Q: The target is a YwqK family antitoxin from a Streptomyces toxin-antitoxin system, possibly just one domain of it. Its sequence is: MTLPRIDIDDPKVDFDDGERLFYQGELFTGEVVEYQGSALVSLETYRDGIVDGPVRQWYEDGTLRAEGTMRAGFPVGESRTHGP

The starting binder is a nanobody of 122 residues: QVQLQESGGGSVQPGGSLTLSCAASGYTSGLIAMGWFRQAPGKENEGVAAIRVRTGATTYADSVKGRFTISRDNAKDTVYLRMNSLKPEDTAIYYCASLSPTEDGIFEYDYWGQGTQVTVSS

Computed backbone of the complex, before any changes:
Amino acid sequence: MTLPRIDIDDPKVDFDDGERLFYQGELFTGEVVEYQGSALVSLETYRDGIVDGPVRQWYEDGTLRAEGTMRAGFPVGESRTHGP
Amino acid sequence: QVQLQESGGGSVQPGGSLTLSCAASGYTSGLIAMGWFRQAPGKENEGVAAIRVRTGATTYADSVKGRFTISRDNAKDTVYLRMNSLKPEDTAIYYCASLSPTEDGIFEYDYWGQGTQVTVSS
């Protein structure tokens, strides 16, 4: 149901020759997040080590900065405006 | 503002190779990917390859898989497109672009270089 979530700074995150993301030696399917201090600032959804699915960024105060959907690493569809 | 400068274009025979470079400068807050796009005469702009700046994960158009390789240096301000086994249909202007959040709250490739011509002549 819920995709696994890992921190981009987790030392078990790795990638082959710059192509795909691995976690603990396996291609990762799930959410990869980034924090600035305690604030969640980025989320990217991966399928088999490639960005595919929802992508979101936030300002440090928690306000949504942008959201969209990626298919095979390229953006698709439209998102809402959340200006500063 | 991000400024992008492409280089490395030129003319080659079919089967030849070229490497394109894209130097980025300026403000890059929120940048999530850099990519290469191309536009041949009379055709729509198409995505060729992209690389995620935080993870290094890459994506390729089906038409170039196995022939083109995108990479980014350790300084993270230059991306490369190594193009091998070039074909006449690869002839196009190649543009570097950066994917960033917009004021409309979406992600777009909204900073683009001036382009570099690649010609594969038979």

What does the site look like?

A: It spans several strands and neighbouring loops, mixing hydrophobic side chains with polar and charged ones. All structures and binding effects here are computed, not measured. The starting nanobody has no reliably predicted position on the target. Each variant is made from the best design so far, the incumbent, and compared with it. Residues are numbered sequentially along each chain, without an antibody numbering scheme.

Q: What does Pro101Arg do in the binder's CDR3 loop?

A: It is predicted to be damaging. A rigid proline becomes a long, flexible cation, but neither version settles on the target, so no contacts explain the result.

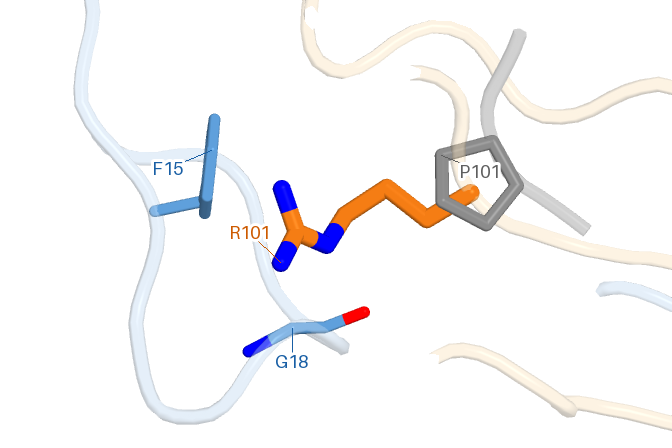
Pro101Arg near target Phe15 and Gly18, with the old binder overlaid on the new pose, the old side chain gray, the new orange and target residues blue. The close-ups each come from a single predicted structure, whose polar contacts are dashed; the discussion ignores those that don't recur across predictions.

Q: How about Gly105Tyr with Phe107Asn, both in CDR3?

A: Predicted binding is reduced. The loop gains an aromatic ring at one position and loses one at another. Its placement remains uncertain, and this pair alone cannot apportion the blame.

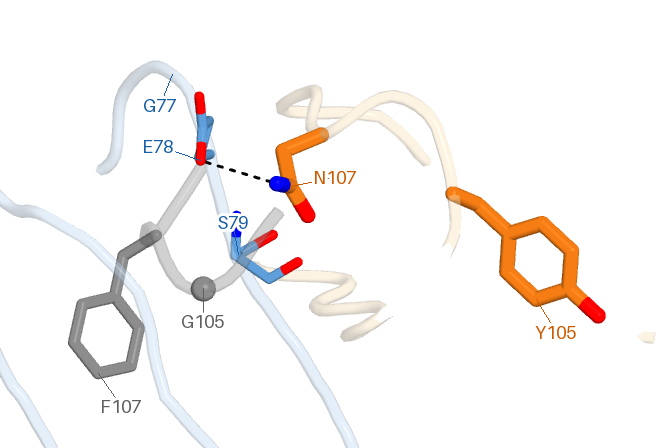
Gly105Tyr and Phe107Asn near target Gly77, Glu78 and Ser79, with the old binder overlaid on the new pose.

Q: And Glu103Asn with Phe107Arg?

A: Together they are predicted to be damaging. They make CDR3 more positive and less hydrophobic, but there is no dependable pose to show whether either property matters.

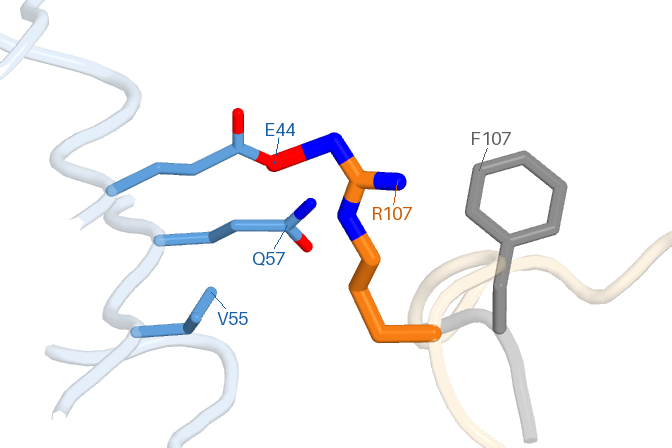
Phe107Arg near target Glu44, Val55 and Gln57, with the old binder overlaid on the new pose.

Q: What happens with Ala50Val in CDR2?

A: This reduces predicted binding. A methyl group becomes a bulkier, branched side chain, and the nanobody still has no clear placement from which to infer a cause.

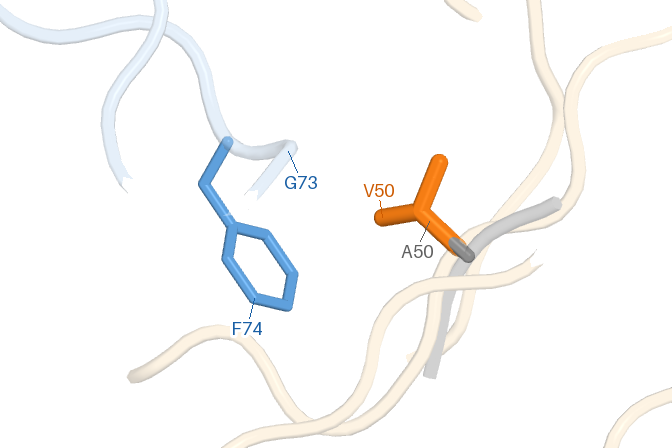
Ala50Val beside target Gly73 and Phe74.

Q: What about Arg54Ser in the same loop?

A: Predicted binding is reduced. Serine gives up arginine's reach and positive charge, though no specific lost contact can be identified.

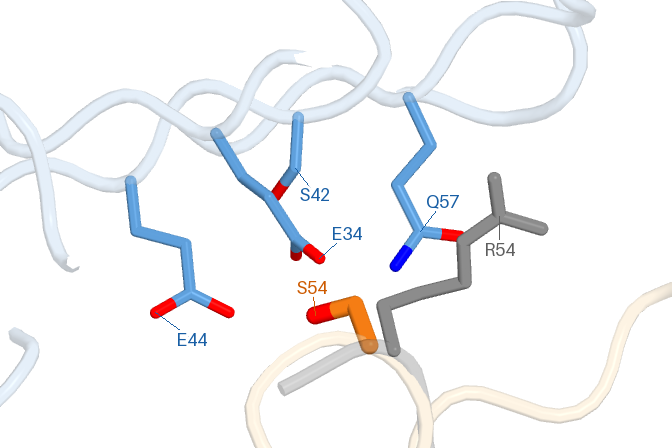
Arg54Ser near target Glu34, Ser42, Glu44 and Gln57, with the old binder overlaid on the new pose.

Q: How does Tyr109Ile fare in CDR3?

A: It is predicted to be damaging. Isoleucine keeps hydrophobic character but drops the ring and hydroxyl. The complex is too uncertain to say more.

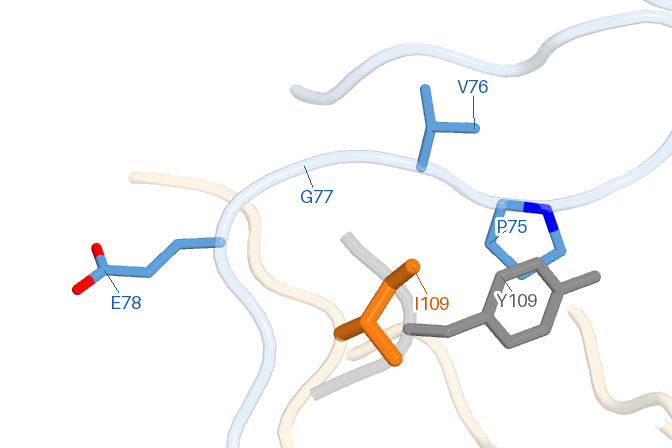
Tyr109Ile near target Pro75, Val76, Gly77 and Glu78, with the old binder overlaid on the new pose.

Q: And Gly105Tyr by itself?

A: Predicted binding is reduced, so this change is unfavorable even with binder Phe107 intact. Losing glycine's flexibility may matter, but no trustworthy pose confirms that. The starting design remains the incumbent.

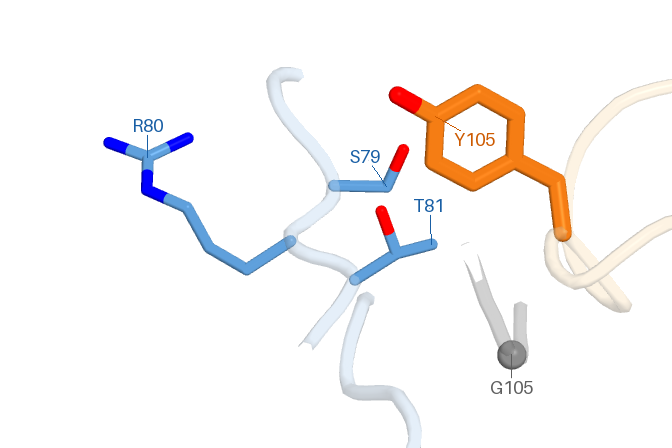
Gly105Tyr near target Ser79, Arg80 and Thr81, with the old binder overlaid on the new pose.

Q: What does Ala57Val do in CDR2?

A: It is predicted to be advantageous, and this variant becomes the incumbent. The nanobody now takes a credible pose, with its Val57 resting against target Phe15 and Arg20. Valine's extra methyl groups plausibly reach the aromatic ring and the nonpolar stem of the arginine better than alanine can.

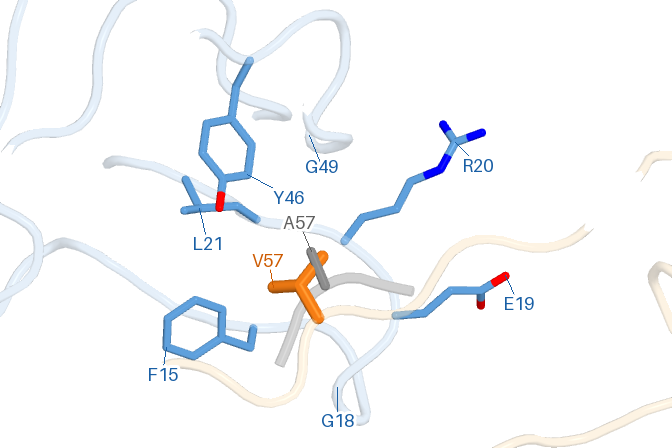
Ala57Val among target Phe15, Arg20, Leu21 and Tyr46.

Q: How about Ile106Arg in CDR3?

A: Predicted binding is essentially unchanged, so the incumbent keeps isoleucine. That side chain only grazes target Ala66 and Glu67. Arginine does likewise and also brushes target Glu78, without forming a salt bridge. Elsewhere, binder Trp112 gains contact with target His82. Position 106 appears too lightly engaged for this switch in chemistry to matter much.

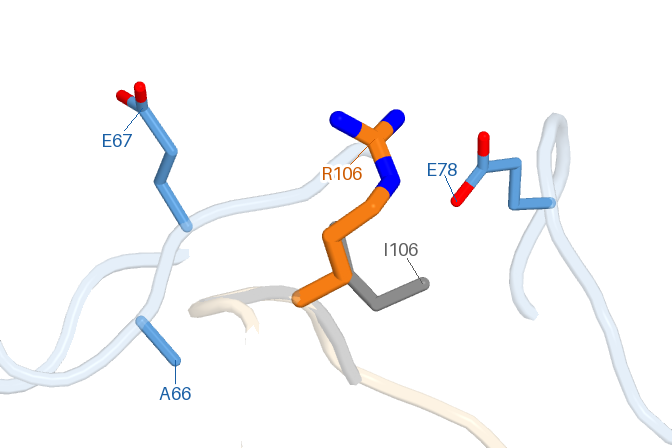
Ile106Arg beside target Ala66, Glu67 and Glu78.

Q: What follows from Arg52Trp together with Val57Ala in CDR2?

A: The modelled interface deteriorates sharply. In the incumbent, binder Arg52 forms a salt bridge with target Glu44 and lies against target Val51, while binder Val57 meets target Phe15 and Arg20. The variant loses its defined pose. Undoing the valine could be enough to explain that, so tryptophan cannot be judged separately.

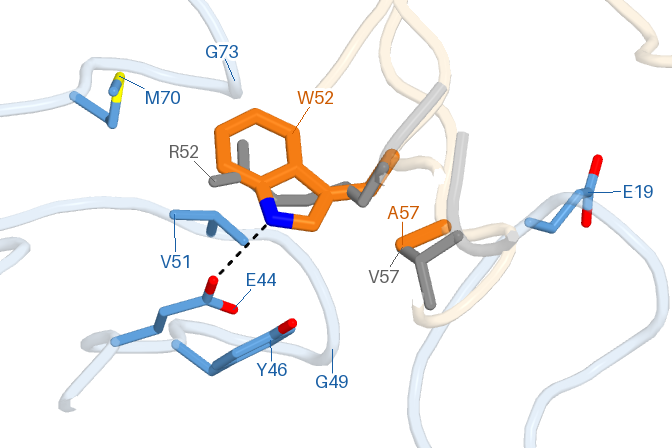
Arg52Trp and Val57Ala near target Glu19, Glu44, Tyr46 and Val51.

Q: And Ala50Met?

A: It is predicted to be severely damaging. Binder Ala50 sits against target Phe74, and with methionine there the nanobody has no reliable placement. Valine also fares poorly in the starting design, which suggests that this position has little room beyond a methyl group.

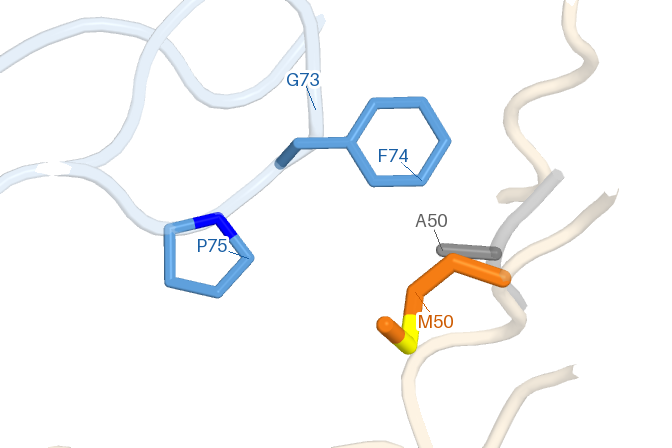
Ala50Met beside target Gly73, Phe74 and Pro75.

Q: What does Gly105Phe do?

A: Predicted binding is greatly reduced. Binder Gly105 makes a backbone-to-backbone hydrogen bond with target Glu67, a strand residue, whereas the phenylalanine variant has no convincing pose. Such pairing needs close approach and suitable backbone angles, either of which a bulky residue could disturb.

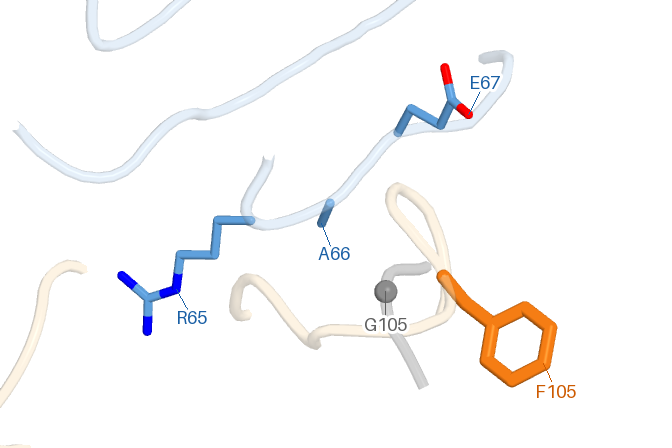
Gly105Phe near target Arg65, Ala66 and Glu67, with the variant overlaid on the earlier design's pose.

Q: How do Arg52Tyr and Arg54Lys fare together?

A: The modelled interface improves, and both changes enter the incumbent. Binder Tyr52 gives up the salt bridge to target Glu44 but keeps contact with target Val51. It also lies against target Gly73 and hydrogen-bonds to its backbone. A glycine leaves the backbone accessible, which may suit a flat ring bearing a hydroxyl.

Binder Lys54 retains arginine's contact with target Ile8 and salt bridge to Glu34, but loses the bridge to target Asp9. Elsewhere, binder Thr55 gains a hydrogen bond to target Tyr46, and binder Thr59 leaves target Ala72. This variant alone cannot show which change supplies the gain.

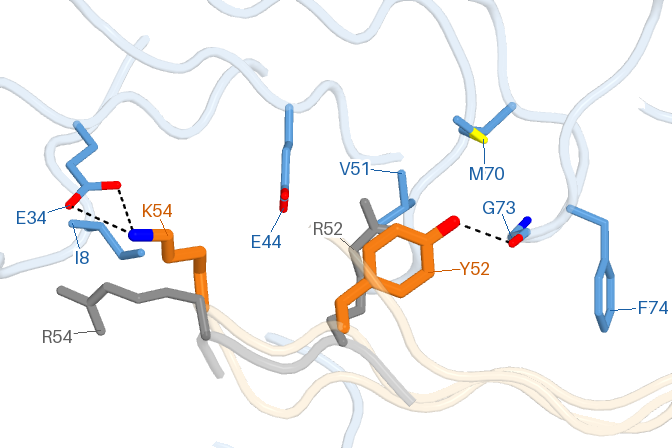
Arg52Tyr and Arg54Lys among target Ile8, Glu34, Glu44, Val51 and Gly73.

Q: What about Gly105Tyr in this incumbent?

A: It is predicted to be highly damaging. The defined pose disappears, and with it the backbone hydrogen bond to target Glu67. Tyrosine and phenylalanine behave alike, pointing to ring bulk or lost glycine flexibility more than to the hydroxyl.

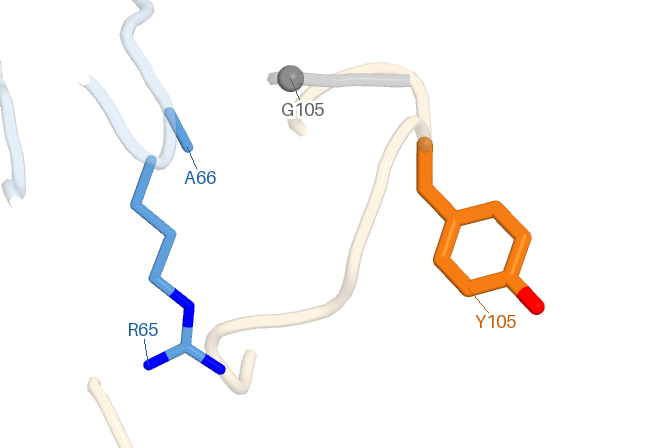
Gly105Tyr near target Arg65 and Ala66, with the variant overlaid on the earlier design's pose.

Q: What happens with Gly30Asp in CDR1?

A: Predicted binding is reduced, so glycine stays. The backbone of binder Gly30 hydrogen-bonds to target Gln57. Aspartate instead meets target Arg65 in a salt bridge, while binder Ser29 loses its backbone and side-chain hydrogen bonds to that arginine. Binder Ile32, Thr59 and Phe107 gain contacts with target Gln57, Ala72 and Gly68, respectively. Apparently these additions do not repay the disruption of the hydrogen-bond network.

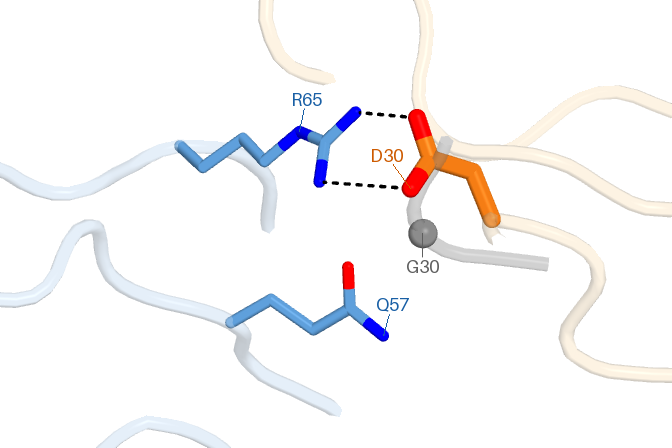
Gly30Asp beside target Gln57 and Arg65.

Q: And Leu99Tyr in CDR3?

A: The modelled interface deteriorates drastically. Binder Leu99 nestles against target Met70, a natural pairing of nonpolar side chains. With tyrosine, no dependable pose remains, perhaps because the longer, rigid ring or its polar tip cannot be accommodated.

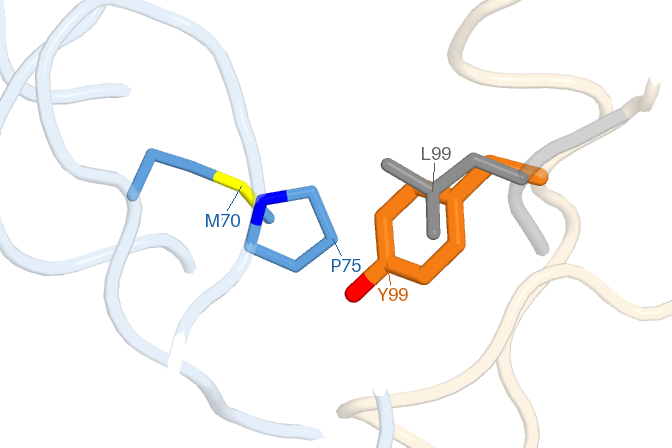
Leu99Tyr near target Met70 and Pro75, with the variant overlaid on the earlier design's pose.

Q: What does Phe107Ile do in that loop?

A: Predicted binding is improved, making this variant the incumbent. Phenylalanine contacts target Val55, Arg56, Gln57, Ala66 and Glu67. Isoleucine lets go of Arg56 and Gln57 but keeps the others, along with a hydrogen bond from its backbone to target Ser79. It also adds backbone pairing with target Glu67. Meanwhile, binder Ile32 reaches target Gln57, and binder Val57 reaches target Ile50. The smaller, beta-branched residue favors extended conformations and may help CDR3 lie along the target strand.

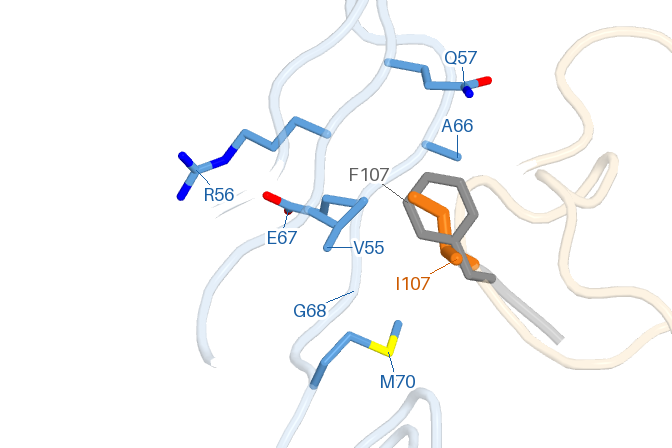
Phe107Ile among target Val55, Arg56, Gln57, Ala66 and Glu67.

Q: How does the reversal Tyr52Arg fare?

A: It is predicted to be strongly damaging, so tyrosine stays. Arginine recovers the salt bridge to target Glu44 and still touches target Val51, but loses the contact and hydrogen bond with target Gly73. The backbone hydrogen bonds from binder Ser29 and Gly30 to target Arg65 and Gln57 also go, as does the contact of binder Thr55 with target Leu21. This isolates the value of Tyr52 in the current design, where it seems to help seat both CDR1 and CDR2.

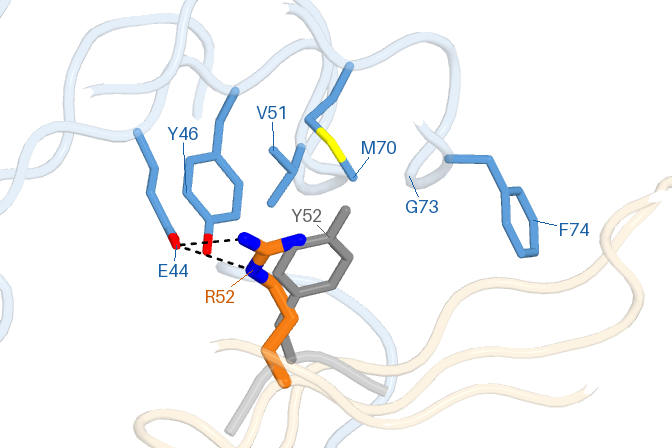
Tyr52Arg among target Glu44, Tyr46, Val51 and Gly73.

Q: What about Ser29Tyr in CDR1?

A: The modelled interface deteriorates, and the incumbent keeps serine. Tyrosine leans against target Arg65 but loses the hydrogen bonds that serine makes to it through backbone and side chain. A short polar residue probably fits that geometry better.

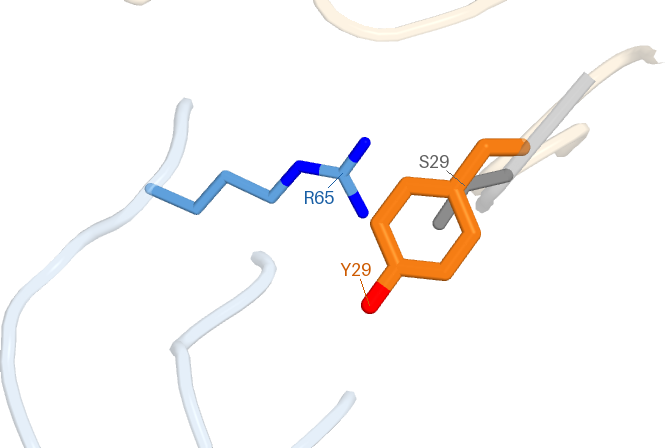
Ser29Tyr beside target Arg65.

Q: Which design is best overall?

A: The one carrying Arg52Tyr, Arg54Lys, Ala57Val and Phe107Ile. Its predicted binding is greatly improved over the start, although its interface is modelled with only moderate confidence. Its sequence is: QVQLQESGGGSVQPGGSLTLSCAASGYTSGLIAMGWFRQAPGKENEGVAAIYVKTGVTTYADSVKGRFTISRDNAKDTVYLRMNSLKPEDTAIYYCASLSPTEDGIIEYDYWGQGTQVTVSS

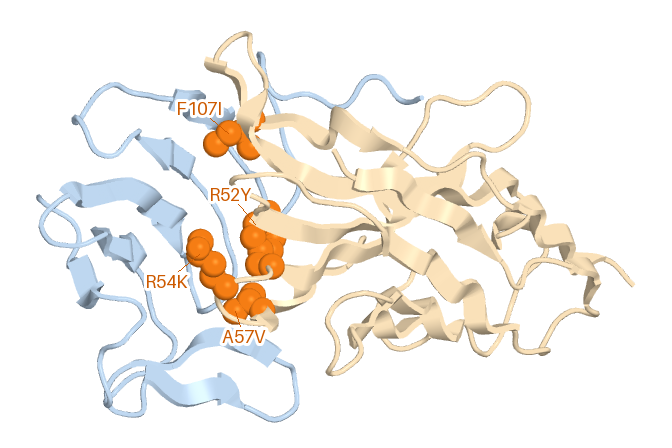
The whole final complex, with the target pale blue, the binder pale orange and side chains that differ from the start as orange spheres.

Q: What does this target want from a binder?

A: In CDR2, the predictions favor a compact hydrophobic valine at 57, against target Phe15, Arg20, Leu21, Tyr46 and Ile50. They favor tyrosine at 52, against target Val51 and Gly73, and a small alanine at 50, beside target Phe74. A positive residue at 54 pairs with target Glu34, though lysine is not shown to beat arginine.

In CDR3, they favor glycine at 105 and isoleucine at 107, both pairing with the backbone of target Glu67, and leucine at 99 against target Met70. In CDR1, small Ser29 and Gly30 preserve hydrogen bonds to target Arg65 and Gln57. The binder's framework aromatics Phe37, Tyr95 and Trp112 also cover target loop residues, including Phe74, Thr81 and Pro84, but no variant tests them.

The predictions argue against extra bulk at binder position 50, aromatic rings at 105 and tyrosine at 29 or 99. They also discourage gaining a salt bridge at the expense of existing hydrogen bonds, as happens with binder Asp30 and Arg52.